A helical minibinder against a DUF2283 protein

A histidine set in a loop between two strands marks this site on a DUF2283 domain-containing protein from Methanobacteriales. Beside it lie an isoleucine and a second, proline-bearing loop flanked by basic residues and a tyrosine. A 68-residue minibinder covers this surface with two helices. All structures and outcomes described here are model predictions, not experimental results.

Target sequence: MILQFDEMENILIVTVIPIALRGGYVTMPVKADFEVDYKYDSKVDALFVHVKKDYEYDTSIELDNDIILDFDKKGVPVALELLNASRILKSPKYSLNVIRNIKMSIEVDEKSINLHLQMGVIIHNKNQTQSMDTFTSNDMGIPSIETELASA

Starting binder sequence: MNLEKEIEVGWYFEEYFEENGLSNITFELVDKFLDYVEKRAEEDGLGDDADEEEVKKYIKEFLKEQQQ

Co-folded model of the target and the binder:
């Protein structure tokens, strides 16, 4: 059993789990968990979510119209850019000025890049959890990784 | 009002501010407006069925009252 901790690169690699696979053997996925900050600009209706650590931006992939995922040079997702955010998140702009929390799950495999986002907001004095799911093909061949991003 | 309607009404309110060059939209103001719409739509017999034109009417009424 080998345990590896999140070090200066904020990447956690876990090789603990015994694996059974139809057809032979299993490759353990790379997993990464990071804390994020976010900023919403109501004048242009844009939400930017980014990891708190310093990172070296490498490339962006458009998952769907107005949904852009940024990767660092190691293929790790580090930021999400939402344009037209109030419509995509089905939340009025005033609620996006005071987002309570954001959770994002990003799964990159050989075929696809998948994003699941959950966001806590207040609408008419009630706590609401809004969510969004999207995906695109992994045409650029970004290495497989599972990333969990969350605000404090 | 149900959540879907409250979101929609919130968008109409924000759209009105943008179209009229108004910039003083706050959490408290929208919350008061949503209370106002709920009351007015019930008085008019509409409940959750007030359409965009009826909500725009309520916006104008509400904003006049806020100038008091």
């Amino acid at each position: 059993m080998i345990l590896q901790f999140d070090e200066m690169e904020n990447i956690l690699i876990v090789t603990v789990i015994p694996i059974a696979l139809r057809g032979g053997y299993v490759t353990m996925p790379v997993k990464a968990d990071f804390e994020v900050d976010y900023k919403y600009d109501s004048k242009v209706d844009a939400l930017f979510v980014h990891v708190k650590k310093d990172y070296e931006y490498d490339t962006s992939i458009e998952l769907d119209n107005d949904i852009i995922l940024d990767f660092d040079k190691k293929g790790v997702p580090v930021a999400l850019e939402l344009l037209n955010a109030s419509r995509i998140l089905k939340s009025p702009k005033y609620s996006l000025n005071v987002i309570r929390n954001i959770k994002m799950s990003i799964e990159v495999d050989e075929k696809s890049i998948n994003l699941h986002l959950q966001m806590g907001v207040i609408i008419h004095n009630k706590n609401q959890t809004q969510s969004m799911d999207t995906f695109t093909s992994n045409d650029m061949g970004i290495p497989s990784i599972e990333t969990e991003l969350a605000s404090a | 009002m149900n959540l879907e309607k409250e979101i929609e009404v919130g968008w109409y309110f924000e759209e009105y501010f943008e179209e009229n060059g108004l910039s003083n939209i706050t959490f408290e103001l929208v919350d008061k407006f949503l209370d106002y719409v709920e009351k007015r739509a019930e008085e008019d017999g509409l409940g959750d069925d007030a359409d965009e034109e009826e909500v725009k009417k309520y916006i104008k009424e509400f904003l006049k009252e806020q100038q008091q």

The binder's first helix lays Leu3, Ile7 and Trp11 across the target's Ile123, Lys90 and Pro92, with Glu14 and Glu18 near the target's Lys93. Its second helix brings Phe27 and Val30 against the target's Tyr94. The binder's Glu6, Leu34 and Asp35 surround the target's His124. Each design mutates the binder and is compared with the reference, the best design so far, initially the starting sequence.

The first design, Trp11→Phe/Val30→Tyr, is predicted to have impaired binding. Trp11 rests on the target's Arg87, Lys90 and Pro92; phenylalanine gives up Lys90 and meets Ser86 and Ser91. Tyr30 adds the target's Pro92 to its Tyr94 contact, while the binder's Ile7 loses that proline. The rearranged packing may fit less well, but neither mutation can be blamed alone.

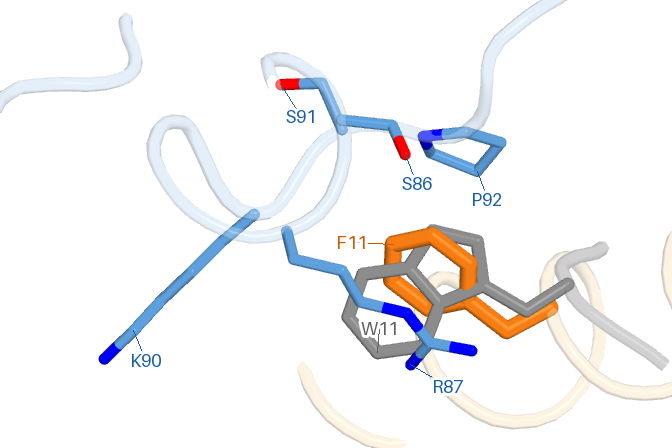
Trp11→Phe beside the target's Arg87, Lys90 and Pro92, with the old side chain gray, the new one orange and target residues blue. Here and below, any dashes link polar atoms that lie close in one sampled model; some don't hold up in repeat predictions, and the text doesn't count them.

Glu14→Lys/Asp35→Glu appears in the model to compromise binding severely. No reliable bound arrangement emerges. In the reference, Glu14 lies against the target's Pro92 and Lys93 and hydrogen-bonds to the backbone of Lys93 and Tyr94, while Asp35 bonds to the target's His124. Two polar attachments change together, so their effects cannot be separated here.

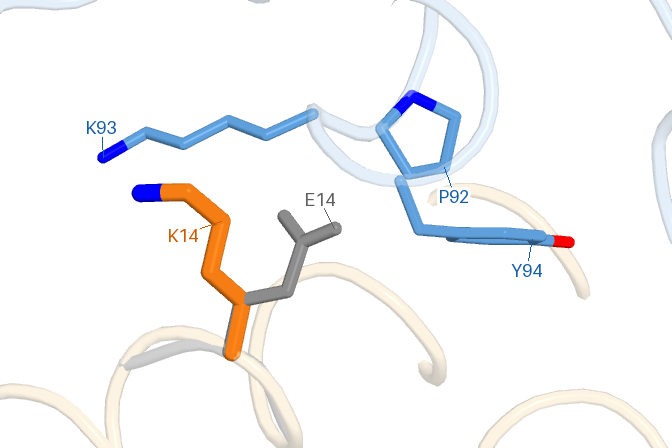
Glu14→Lys, laid onto the reference pose, near the target's Pro92, Lys93 and Tyr94.

For Phe27→Glu, the predicted outcome is better engagement of the target. The second-helix phenylalanine touches the target's Tyr94, Ser95, Val98 and Ile122, whereas glutamate keeps only Tyr94. Elsewhere, the binder's Trp11 gains a hydrogen bond to the backbone of the target's Ser91, and its Asp31 settles against His124. Removing the ring may let both helices seat better, and an acid plausibly suits this lysine-rich surface. This design becomes the reference.

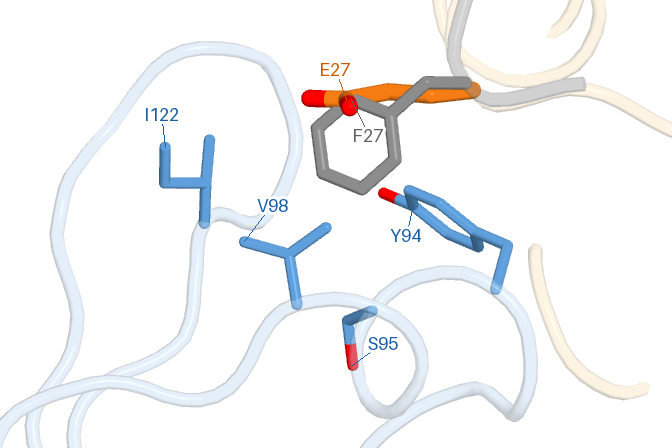
Phe27→Glu beside the target's Tyr94, Ser95, Val98 and Ile122.

Following Asp35→Ser, the binder is expected to hold the target less tightly. Serine still hydrogen-bonds to the target's His124, although the binder's Asp31 slips off that ring. A neutral hydroxyl may be a weaker partner for the imidazole than a carboxylate at the right distance.

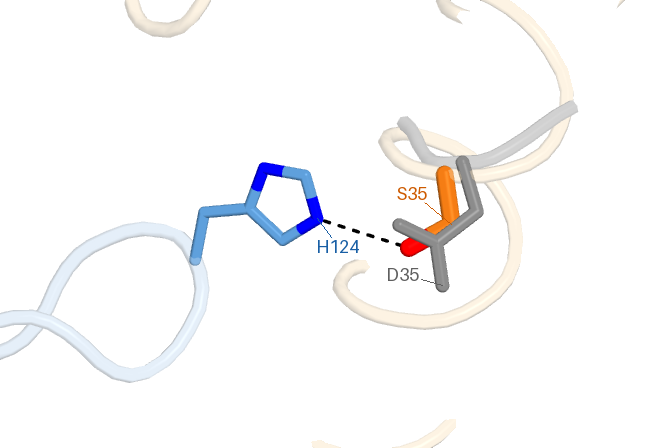
Asp35→Ser beside the target's His124.

Glu14→Leu sends predicted binding far below the reference. The model cannot place this binder with confidence. Leucine could in principle cover the target's Pro92, but it cannot accept hydrogen bonds from the backbone of Lys93 and Tyr94. Exposed amide groups at the start of a helix welcome a carboxylate, and that pairing probably anchors the binder.

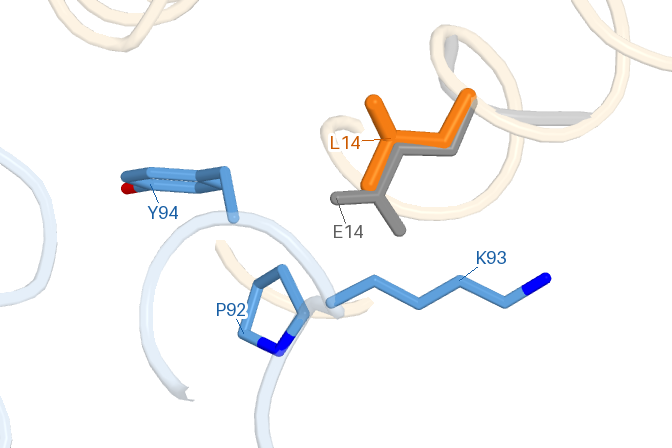
Glu14→Leu, laid onto the reference pose, near the target's Pro92, Lys93 and Tyr94.

With Leu3→His, computed affinity declines. Leu3, near the start of the first helix, sits against the target's Ile123 and Gln128. Histidine retains only Gln128, and the binder's Asp31 leaves His124. A flat, polar ring seems a poor substitute for a branched hydrocarbon beside isoleucine.

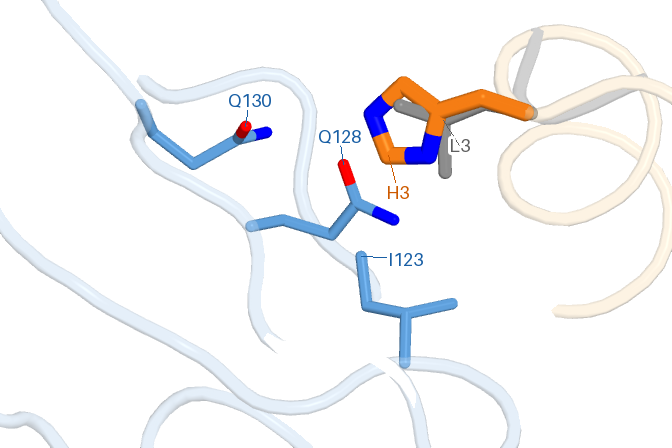
Leu3→His among the target's Ile123, Gln128 and Gln130.

The Leu3→Lys design is also impaired in predicted binding. Lysine stays on the target's Gln128 and hydrogen-bonds to Gln130, but it lets go of Ile123, and the Asp31 contact with His124 again disappears. A new surface hydrogen bond, competing with water, apparently does not repay the lost nonpolar contact.

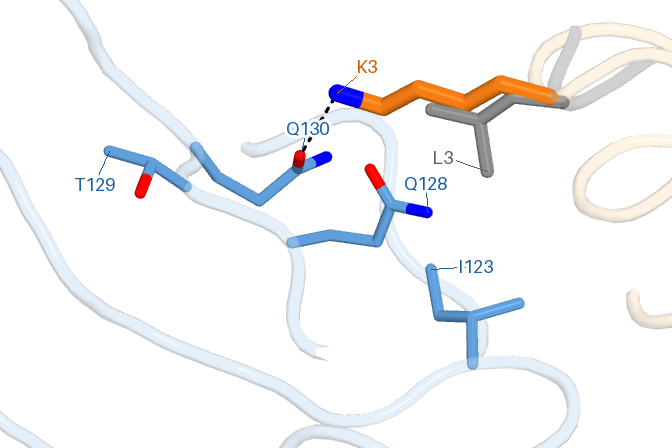
Leu3→Lys near the target's Ile123, Gln128 and Gln130.

Leu3→Asp/Asp31→Asn appears to weaken modelled binding. The binder's Asp3 and Glu6 both form salt bridges with the target's Lys126, Asn31 keeps His124 and bonds to Asn125, and Trp11 packs against Ser91. Despite these gains, position 3 once more loses the target's Ile123. That fits the previous two designs, though the share due to Asn31 is unknown.

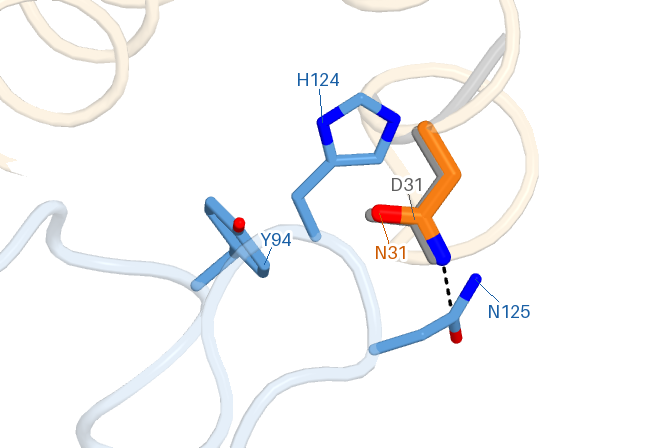
Asp31→Asn near the target's Tyr94, His124 and Asn125.

The predicted result of Asp35→Glu alone is a large loss of engagement. The aspartate's hydrogen bond to the target's His124 gives way to a complex with no dependable geometry. Charge is conserved, so the extra methylene probably misplaces the carboxylate. This mutation could by itself account for the earlier result with Glu14→Lys/Asp35→Glu.

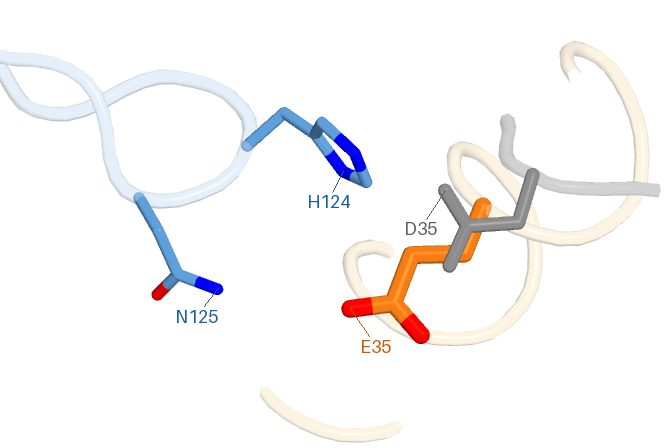
Asp35→Glu near the target's His124 and Asn125.

After Leu3→Tyr, the binder is predicted to bind much less tightly. Tyrosine keeps the target's Ile123 and Gln128 and adds a hydrogen bond to Gln130, yet the binder's Trp11 loses its bond to the Ser91 backbone. The bulky ring may shift the first helix, with effects two turns away, although the contacts do not fully explain so large a drop.

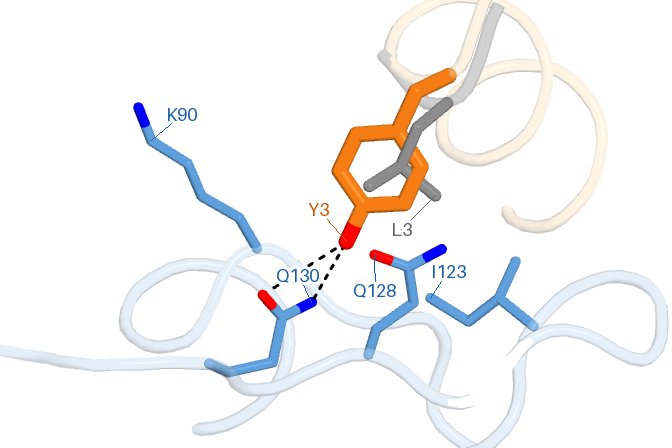
Leu3→Tyr among the target's Lys90, Ile123, Gln128 and Gln130.

Glu14→Met/Asp31→Phe brings computed binding sharply down. No trustworthy pose remains. Methionine, like leucine, lacks the carboxylate that meets the backbone of the target's Lys93 and Tyr94, and phenylalanine adds bulk beside His124. The first change echoes Glu14→Leu, but the second may also contribute.

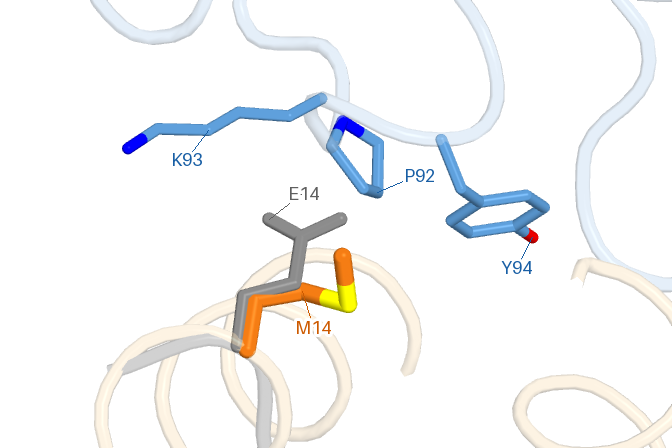
Glu14→Met, laid onto the reference pose, near the target's Pro92, Lys93 and Tyr94.

For Trp11→Glu, predicted affinity shows a steep decline. Tryptophan spans the target's Ser86, Arg87, Lys90 and Pro92 and bonds to the Ser91 backbone; glutamate makes no lasting contact. The binder's Ile7 also loses Lys90, and Asp31 loses His124. Despite the nearby positive charges, this spot seems to need a broad ring that covers the proline and the hydrocarbon stems of the basic residues.

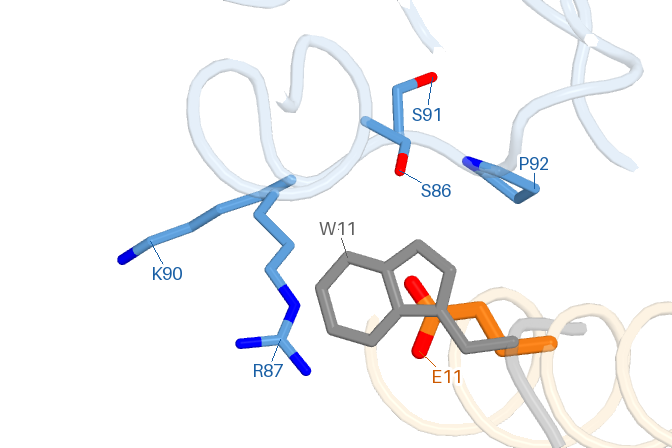
Trp11→Glu near the target's Ser86, Arg87, Lys90, Ser91 and Pro92.

In predicted binding, the Glu6→Asp design is improved. Both acids touch the target's His124 from the first helix and hydrogen-bond to it. The shorter one may hold that bond with less flexibility to surrender, though the contacts reveal no clear cause. The binder's Asp31 leaves His124 here too, so that contact is unlikely to explain the earlier losses. Asp6 joins Glu27 in the new reference.

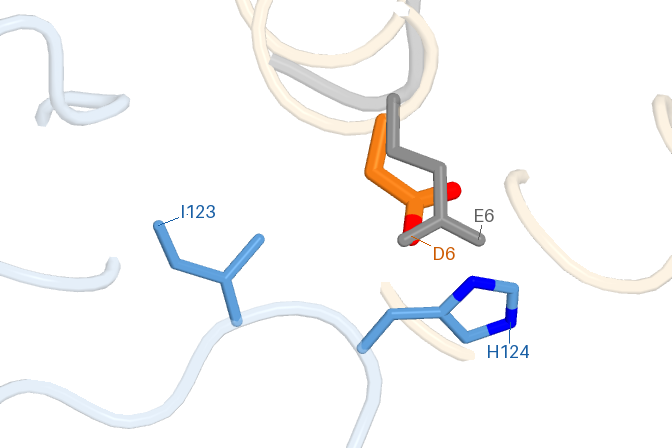
Glu6→Asp beside the target's Ile123 and His124.

Ile7→Val/Asp31→Val appears to boost modelled binding. Val7 keeps isoleucine's contacts with the target's Lys90, Pro92 and Ile123. At position 31, aspartate only grazes the target's Tyr94, His124 and Asn125, and valine grazes the last two. A closer fit or the removal of a poorly paired charge could help, but the contacts do not say which mutation matters. Both pass into the reference.

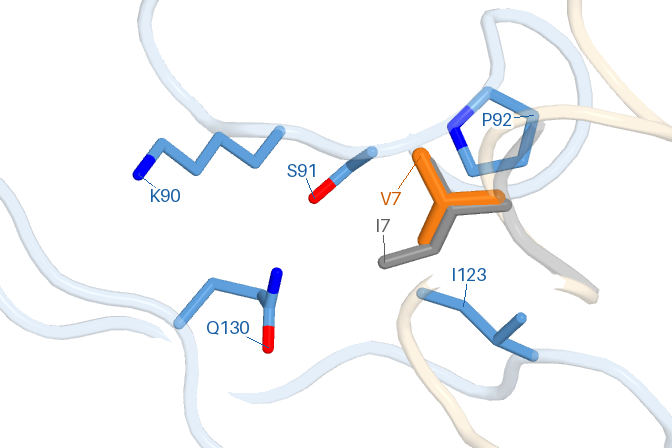
Ile7→Val among the target's Lys90, Ser91, Pro92, Ile123 and Gln130.

The computed outcome of Met1→His is a loss of engagement. At the binder's amino terminus, methionine brushes the target's His124, and histidine brushes both His124 and Lys126. Such marginal contacts leave the decline unexplained.

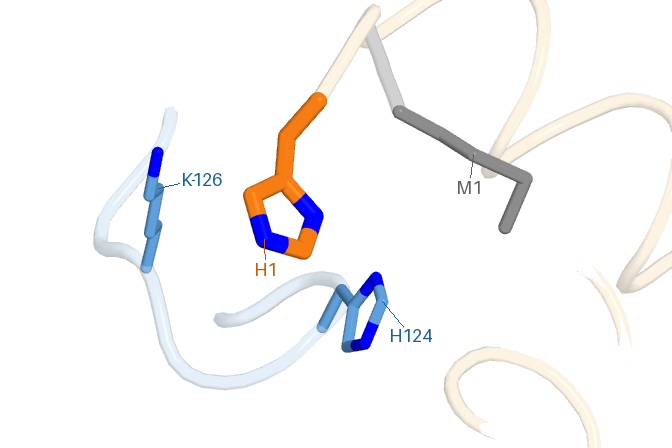
Met1→His near the target's His124 and Lys126.

With Leu3→Phe, the binder is expected to bind less tightly than the reference. Phenylalanine keeps the target's Ile123 and Gln128 and reaches Gln130, but the binder's Trp11 loses both Ser86 and its bond to the Ser91 backbone. As with tyrosine, a large ring here seems to unsettle the tryptophan farther along the helix.

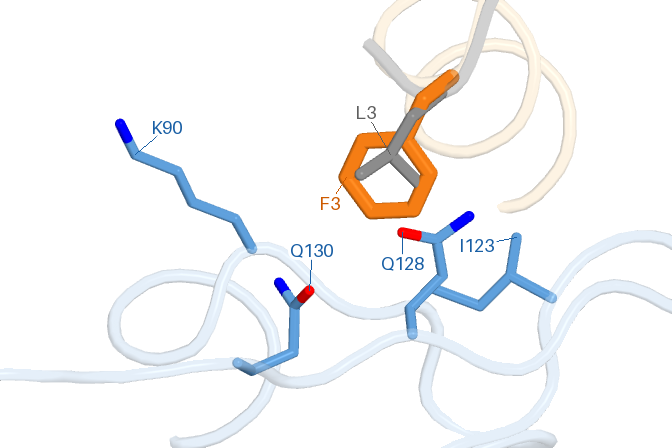
Leu3→Phe among the target's Lys90, Ile123, Gln128 and Gln130.

The best design overall carries Glu6→Asp/Ile7→Val/Phe27→Glu/Asp31→Val. It is predicted to bind far better than the starting design, and its interface is modelled with confidence.

Final binder sequence: MNLEKDVEVGWYFEEYFEENGLSNITEELVVKFLDYVEKRAEEDGLGDDADEEEVKKYIKEFLKEQQQ

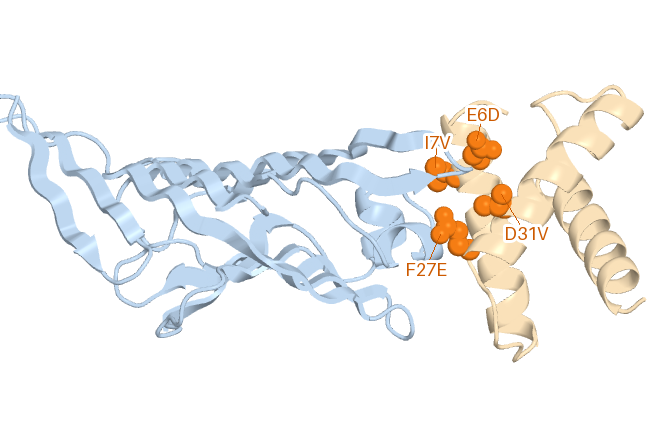
The final complex, with the target pale blue, the binder pale orange and side chains that differ from the start shown as orange spheres.

The predictions favor a binder whose first helix offers leucine at position 3 to the target's Ile123, a branched nonpolar residue such as valine at 7, and tryptophan at 11 across Pro92 with a bond to the Ser91 backbone. Glutamate at 14 should meet the backbone of Lys93 and Tyr94. Around the target's His124 they favor short acids at binder positions 6 and 35, with Leu34 alongside and valine acceptable at 31. Against the target's Tyr94, glutamate is preferred to phenylalanine at 27, next to Val30. The binder's Glu15 and Glu18 form salt bridges with Arg87 and Lys93 in the final model, though neither is tested by mutation.

The predictions disfavor polar or aromatic replacements for Leu3, an acid in place of Trp11, loss of the carboxylate at 14, a longer or neutral side chain at 35, and histidine at the amino terminus. On this surface, additional contacts appear to count for less than side chains of the right size that leave the central tryptophan and the anchoring acids in place.